The target is an acyl-CoA thioesterase from Rhizobiaceae: MHSFAYISYAEEALADFWAAHAPDMPLPAFGVSRVGCQLHRALQVGETVTTAVRVSKIGGKTAGFSILMERGTELVAEAEIVWAACNPDTGEPIPLPEDLRDWLYKYLE

The starting antibody Fv, with each chain numbered sequentially: VH: QVQLQESGPGLVKPSQTLSLTCSFSGFSIITDGIRAGWIRQPSGKGLEWLAHIIRYDIKLYNPSLKSRLTISKDTSKNQVSLKITSVTAADTAVYFCAHRPSNQPAYEYWGQGTLVTVSS VL: DIQMTQSTSSLSASVGDRVTITCRASQSIEELLNWYQQKPGKAVKLLIYYASTLQSGVPSRFSGSGSGTDYTLTISSLQQEDFATYFCQQTYDFPWTFGQGTKLEIK

Folding the sequences together gives this model.
């Protein structure tokens, strides 16, 4: 399986996580600052995965998300996506709102 | 107007459980949510963060003490409590409760502290 | 754990002096640094948060600065009521740790 396919699954899973769980509060703009993927087992053609999203790191200006890609109960791959909070008008990095940092603890692994 | 008051036993024998209570006035933990923690200071020493409870019933503990700590809330009494099991002389300190309002990272409101001495 | 170091444990000064207290983190804490004032028999008082934001009701002679690992609290003209112990604290990463304190004493 192509490495971009794993990253695409991870980004879609994170988008679905936010669509399902987004906190009822004002949110900053986010940009992706880092994406990484660890392959534990190669997928064969025709195999499907399920995804699970959790918070891996709560920084001052960034939030890290871990996306587990599983077949049944077997961990196949793990991606990390790091979002950075920024001012939508200037693009400057800004602190995560403290209410958002608290909310992220709900999903911290 | 927000005020915090610690209540504790004063003297505790080694191996017993230390129980502390923080009472809030001028602020409702039901209506405004809870963001409170416990900090201690041994005589002549620095401050050590112990535990914190936030919204969603999420409880955070100092990892070095986690196995001995329990933080809880009682919304009907507007109180937050801390228990420390199996105390030793090293647990002798002034114990503070403190409150972190939602929109900023710091403990804005502190109690005056309560001294707990662990002595046989 | 992020260690916070206040290299000076005690500092002597006179009323009217400019005083600077330093705090160093063992890693970058992205300006998630708070300053507190402690006097015997009194509740601890928040002075500064986000490294440089003055808490409401705190006199303007107090200021904070710094970034990365190195932070300072400055009192521009020391007053009699400013003799106290000062602590820094990081809230960047769990567990939230304090500096050991700097006691400011009358000369």
């Amino acid at each position: 399986m192509h490495s971009f396919a794993y990253i695409s699954y991870a980004e879609e899973a994170l988008a679905d996580f936010w669509a399902a769980h987004a906190p009822d509060m004002p949110l900053p703009a986010f940009g992706v600052s880092r994406v990484g993927c660890q392959l534990h087992r190669a997928l064969q053609v025709g195999e499907t995965v399920t995804t699970a999203v959790r918070v891996s790191k709560i920084g001052g200006k960034t939030a890290g998300f871990s996306i587990l890609m599983e077949r049944g109960t077997e961990l196949v791959a793990e991606a990390e996506i790091v979002w950075a909070a920024c001012n939508p008008d200037t693009g400057e990095p800004i602190p995560l709102p403290e209410d958002l940092r608290d909310w992220l603890y709900k999903y911290l692994e | 107007q927000v005020q915090l008051q610690e209540s504790g036993p004063g003297l505790v024998k080694p191996s017993q459980t230390l129980s502390l209570t923080c009472s809030f006035s001028g602020f409702s933990i039901i209506t405004d949510g809870i963001r409170a923690g416990w900090i201690r200071q041994p005589s002549g020493k620095g401050l050590e963060w112990l535990a914190h409870i936030i919204r969603y019933d999420i409880k955070l503990y100092n990892p070095s003490l986690k196995s001995r700590l329990t933080i809880s809330k009682d919304t009907s009494k507007n109180q937050v409590s801390l228990k420390i099991t199996s105390v030793t002389a090293a647990d002798t300190a002034v114990y503070f409760c403190a409150h972190r309002p939602s929109n900023q990272p710091a403990y804005e409101y502190w109690g005056q502290g309560t001294l707990v001495t662990v002595s046989s | 754990d992020i260690q916070m170091t206040q290299s000076t444990s005690s500092l002597s000064a006179s009323v009217g002096d400019r005083v600077t207290i330093t705090c160093r983190a063992s890693q970058s804490i992205e300006e998630l640094l708070n300053w507190y004032q402690q006097k015997p028999g009194k509740a601890v008082k928040l002075l500064i948060y986000y490294a440089s934001t003055l808490q409401s009701g705190v006199p303007s002679r107090f200021s904070g600065s710094g970034s990365g690992t190195d932070y300072t609290l400055t009192i521009s003209s020391l007053q009699q009521e400013d003799f106290a112990t000062y602590f820094c604290q990081q809230t960047y990463d769990f567990p939230w740790t304090f500096g050991q304190g700097t006691k400011l004493e009358i000369k």

All structures and binding effects here are computed predictions, not experimental measurements.

## Heavy-chain R35Y/I54L

Q: Heavy-chain R35 forms salt bridges with target D99 and D102, and I54 rests against that same D102. Is R35Y/I54L predicted to bind more strongly, more weakly or about the same?

A: About the same, so the starting design remains the parent. Y35 only grazes the aspartates, while L54 touches target D102 and Y105. The R35 bridges appear dispensable.

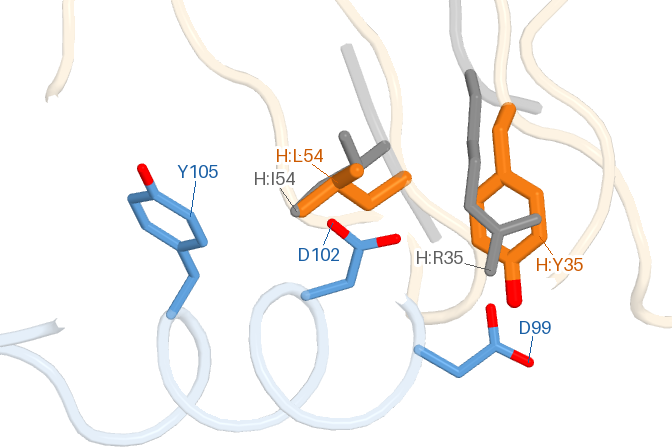
Heavy-chain R35Y/I54L near target D99, D102 and Y105, with old side chains gray, new ones orange and the target blue. Dashes in these pictures mark polar contacts in a single prediction; the text follows the consensus of the predictions, so the two can differ.

## Heavy-chain R35K, light-chain Y92Q

Q: Heavy-chain R35 pairs with target aspartates, and light-chain Y92 contacts target G59, G60 and R101. Could R35K/Y92Q cost some grip?

A: No, the predicted grip holds, and the parent stays. K35 still pairs with target D99, and Q92 hydrogen-bonds to target G60, perhaps offsetting lost packing.

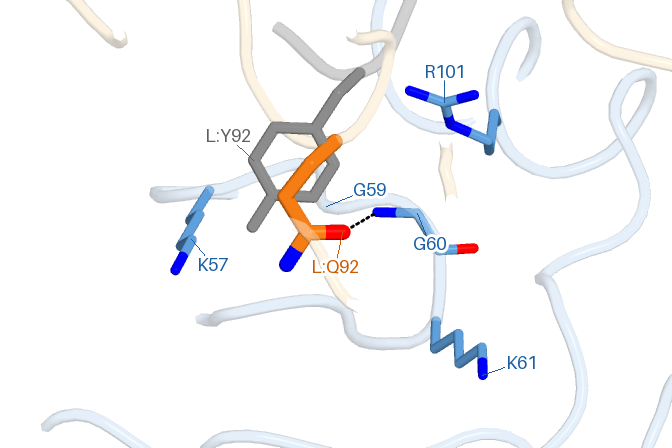
Light-chain Y92Q near target G59, G60 and R101.

## Heavy-chain I54K

Q: Heavy-chain I54, in CDR-H2, lies against target D102. Does I54K send binding up, down or nowhere?

A: Down, in the prediction, although K54 gains a salt bridge to target D102 and touches Y105. Partly burying a charge may cost more than the bridge repays.

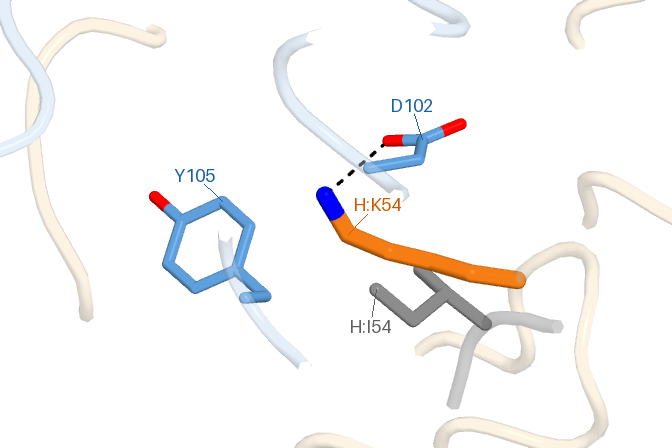
Heavy-chain I54K near target D102 and Y105.

## Light-chain L32H

Q: Light-chain L32 touches target loop residue G60. Does binding rise after L32H?

A: No, predicted binding stays flat, and the substitution is dropped. H32 keeps the same contact, which apparently does not require leucine.

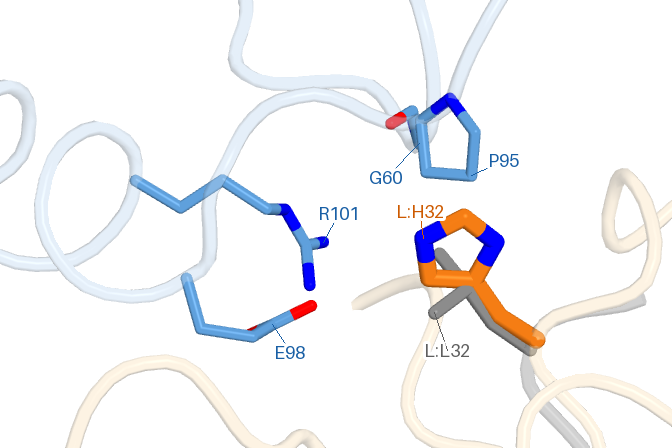
Light-chain L32H near target G60, P95, E98 and R101.

## Heavy-chain R100K, light-chain T91Y

Q: Heavy-chain R100 forms salt bridges with target E98 and D102, and the light-chain T91 backbone hydrogen-bonds to target R101. Does R100K/T91Y weaken the interaction?

A: No, the modelled interaction is essentially unaffected, and the parent stays. Neither new residue keeps those bonds, so the contacts do not explain the tolerance.

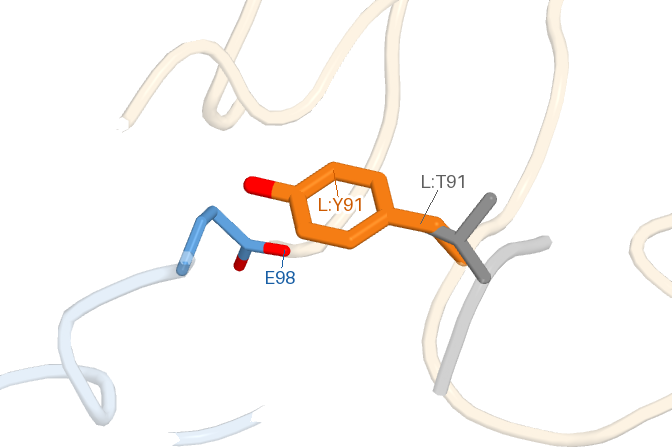
Light-chain T91Y near target E98.

## Heavy-chain I58V, light-chain F94Y

Q: Heavy-chain I58 sits against target Y105 and K106, while light-chain F94 only brushes that tyrosine. Is the I58V/F94Y mutant stronger, weaker or unchanged?

A: Stronger by prediction, and it becomes the parent. V58 keeps only target K106, while Y94 settles against target Y105. That new aromatic packing may help, though neither substitution is tested alone.

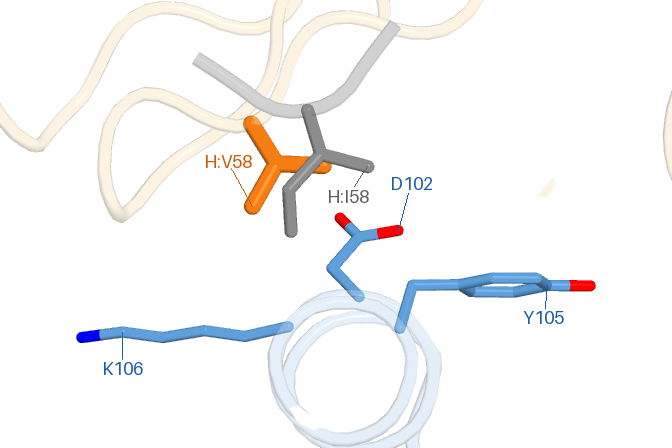
Heavy-chain I58V near target D102, Y105 and K106.

## Heavy-chain I54H/P105K

Q: Heavy-chain I54 and P105 rest on target D102 and E98, respectively. Could I54H/P105K loosen the grip?

A: Yes, the predicted grip loosens sharply. H54 keeps its contact, but K105 finds no lasting partner. Losing proline's rigidity may unsettle CDR-H3, though histidine could also contribute.

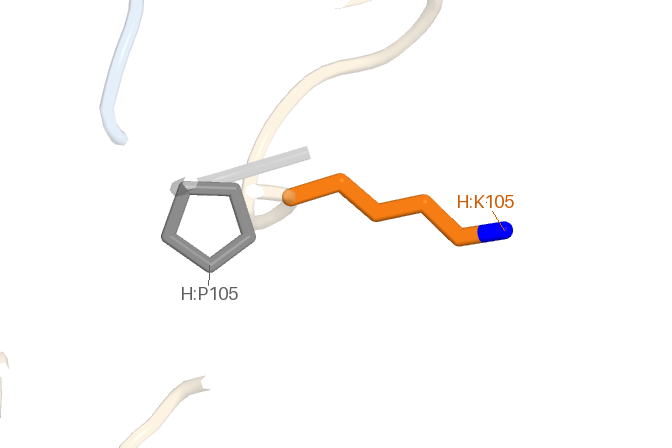
Heavy-chain P105K, with the parent laid onto the mutant's pose and no target residue close enough to draw.

## Heavy-chain L60F

Q: Heavy-chain L60 touches target Y105 in the starting design but has no stable contact in this parent. Is binding up, down or flat with L60F?

A: Predicted binding is up, and L60F is carried forward. F60 reaches target Y105, although heavy-chain V58 loses target K106. The larger ring probably spans a gap that leucine leaves.

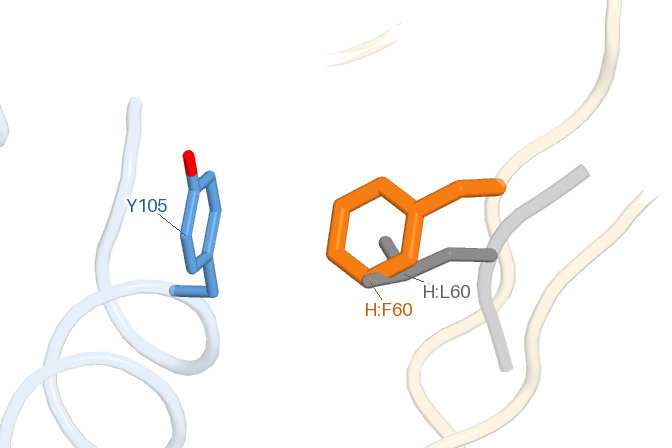
Heavy-chain L60F near target Y105.

## Heavy-chain P105L

Q: Heavy-chain P105 lies against target E98. Does P105L raise binding?

A: No, predicted binding falls steeply. The mutant cannot be placed reliably on the target, so its contacts are unknown. Proline's compact ring may be what shapes this loop.

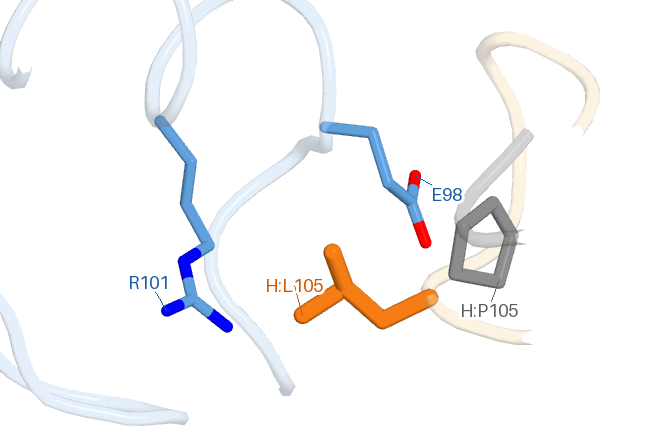
Heavy-chain P105L near target E98 and R101.

## Heavy-chain F60I/R100Y

Q: Heavy-chain F60 touches target Y105, and heavy-chain R100 pairs with target D102. Does F60I/R100Y weaken the interaction?

A: Yes, the computed interaction is far weaker. I60 still reaches target Y105, while Y100 trades the salt bridge for packing against target E98. Since the earlier R100K mutant tolerates losing that bridge, tyrosine's bulk or the missing F60 ring seems a likelier cause.

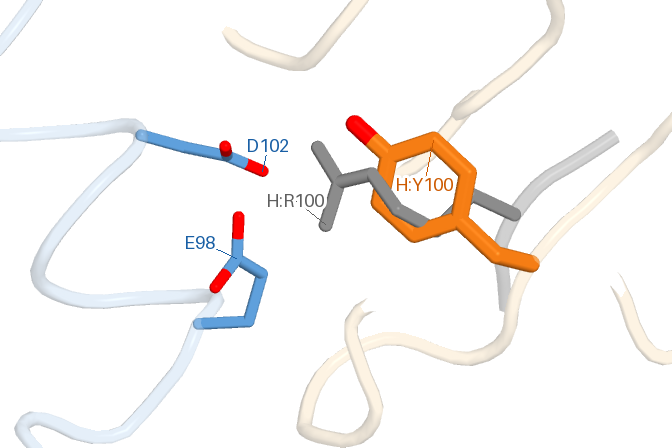
Heavy-chain R100Y near target E98 and D102.

## Heavy-chain V58I/Q104Y

Q: Heavy-chain V58 now only skims target Y105 and K106, as heavy-chain Q104 does target E98. Does V58I/Q104Y make binding stronger, weaker or no different?

A: Stronger in the model, giving a new parent. The restored I58 presses against both neighbours, and heavy-chain R100 regains its bridge to target E98. Y104 hardly contacts the target, so any contribution from it may be indirect.

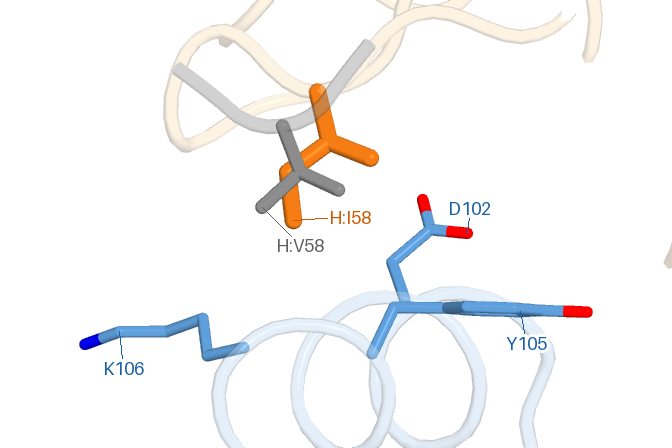
Heavy-chain V58I near target D102, Y105 and K106.

## Heavy-chain Y56K/N103Y

Q: Heavy-chain Y56 lies across target D102, W103 and K106, and heavy-chain N103 shares a backbone hydrogen bond with target E98. Could Y56K/N103Y cost some grip?

A: Yes, the predicted grip is far looser, with no trustworthy bound arrangement. Losing the broad Y56 ring or crowding CDR-H3 could be responsible.

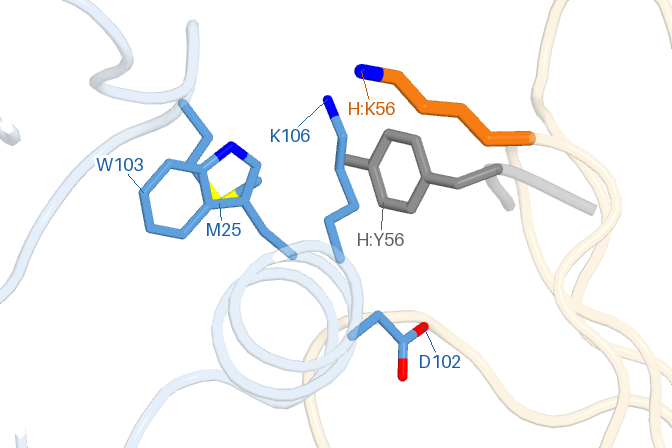
Heavy-chain Y56K, laid onto the parent's pose, near target D102, W103 and K106.

## Light-chain E30D/Y92P

Q: Light-chain E30 hydrogen-bonds to the target backbone at G60 and K61. Light-chain Y92 covers target G59 and G60, and its backbone bonds to R101. Up, down or flat for E30D/Y92P?

A: Predicted binding is far down. D30 merely rests on target K61, and P92 makes little contact. Proline removes the aromatic surface and may distort CDR-L3.

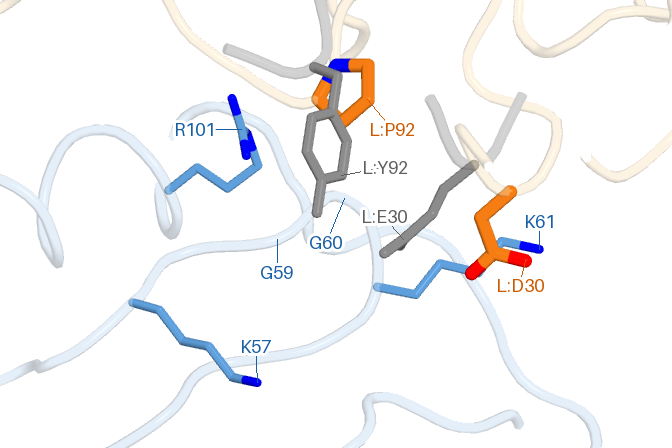
Light-chain E30D/Y92P near target G59, G60, K61 and R101.

## Light-chain D93S/Y94S

Q: Light-chain D93 grazes target R101 and Y105, while light-chain Y94 leans on the latter. Does binding rise with D93S/Y94S?

A: No, it is predicted to drop sharply. Neither serine holds a contact, and light-chain E30 and E31 lose their bonds to target K61. Serine is probably too small to replace the Y94 ring, though D93S may matter too.

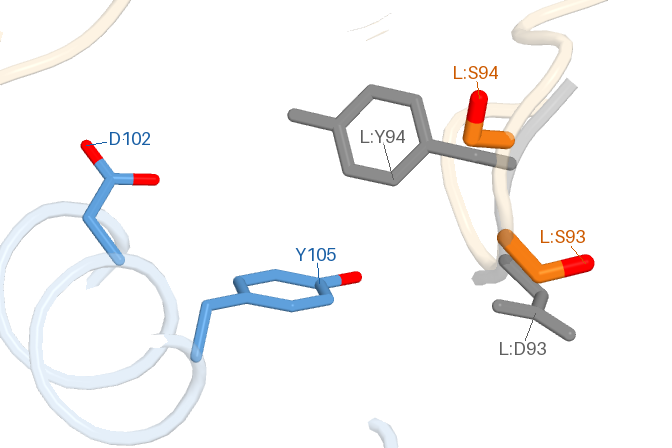
Light-chain D93S/Y94S near target D102 and Y105.

## Heavy-chain I54H/S102R

Q: Heavy-chain I54 touches target D102, and heavy-chain S102 bonds backbone to backbone with target D99. Does I54H/S102R weaken the interaction?

A: Yes, the modelled interaction weakens. H54 keeps its contact, but R102 loses the backbone bond, and heavy-chain R55 and R100 lose bridges to target D99 and E98, respectively. Either substitution might disturb this polar network.

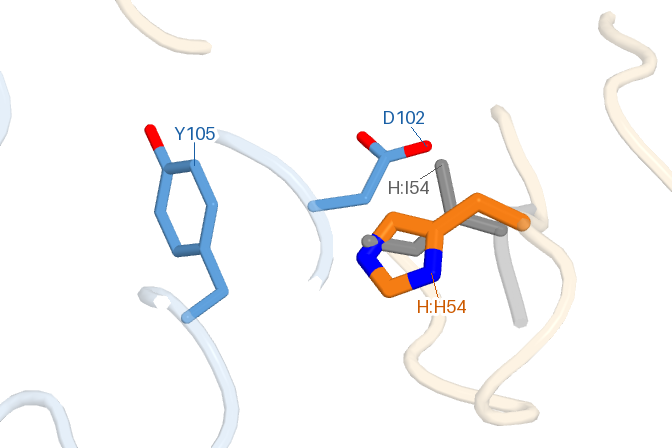
Heavy-chain I54H near target D102 and Y105.

## Light-chain E30D/W96L

Q: Light-chain E30 bonds to target G60 and K61, and light-chain W96 brushes target E98. Is E30D/W96L stronger, weaker or unchanged?

A: About unchanged by prediction, so the parent stays. D30 keeps a bond to target G60, while L96 has no steady partner. This points toward Y92P as the cause of the earlier E30D/Y92P drop.

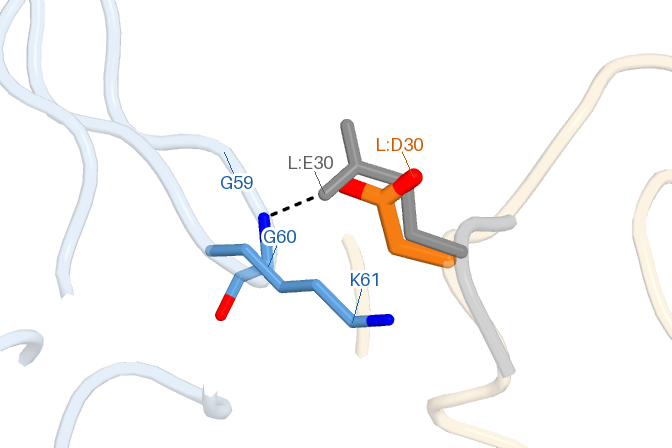
Light-chain E30D near target G59, G60 and K61.

## Light-chain L32M

Q: Light-chain L32 sits against target G60. Could L32M loosen the grip?

A: No, the predicted grip stays much as before, and the parent is kept. M32 touches target G60 and R101, again suggesting a tolerant position.

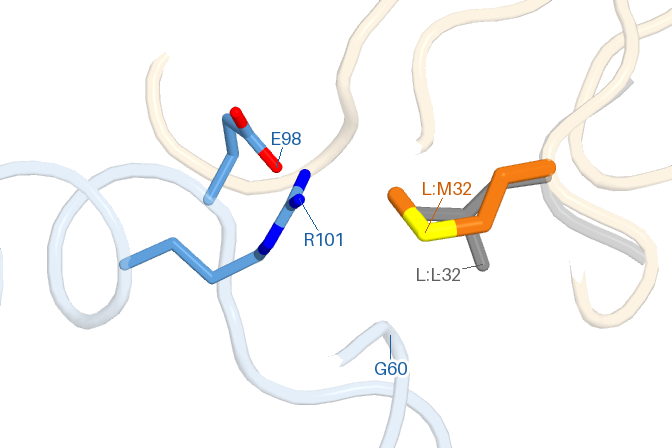
Light-chain L32M near target G60, E98 and R101.

## What the predictions favor

The best design carries heavy-chain L60F/Q104Y and light-chain F94Y. It has a confidently modelled interface and is predicted to bind far better than the start: VH: QVQLQESGPGLVKPSQTLSLTCSFSGFSIITDGIRAGWIRQPSGKGLEWLAHIIRYDIKFYNPSLKSRLTISKDTSKNQVSLKITSVTAADTAVYFCAHRPSNYPAYEYWGQGTLVTVSS VL: DIQMTQSTSSLSASVGDRVTITCRASQSIEELLNWYQQKPGKAVKLLIYYASTLQSGVPSRFSGSGSGTDYTLTISSLQQEDFATYFCQQTYDYPWTFGQGTKLEIK

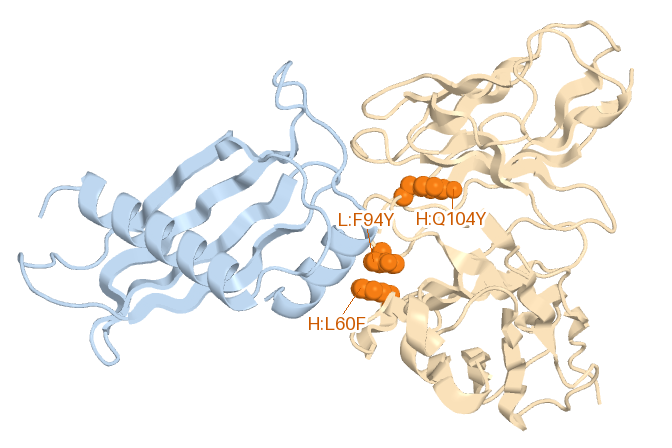
The final complex, with the target pale blue, the binder pale orange and side chains that differ from the start as orange spheres.

The predictions favor aromatic and hydrophobic packing along the target helix from D102 to K106. Heavy-chain I58 and F60 and light-chain Y94 gather around target Y105, with heavy-chain I54 and Y56 alongside. Target E98 and D99 take salt bridges from heavy-chain arginines at 55 and 100, plus backbone bonds from a CDR-H3 that does best with proline at 105. The target's G59 to K61 loop suits a ring at light-chain 92 and acidic residues at light-chain 30 and 31.

Heavy-chain 35 and light-chain 32 look forgiving. The clearest things to avoid are lysine at heavy-chain 54 and replacing heavy-chain P105. Paired substitutions also argue against proline at light-chain 92 and against removing the rings at heavy-chain 56 and 60 or light-chain 94.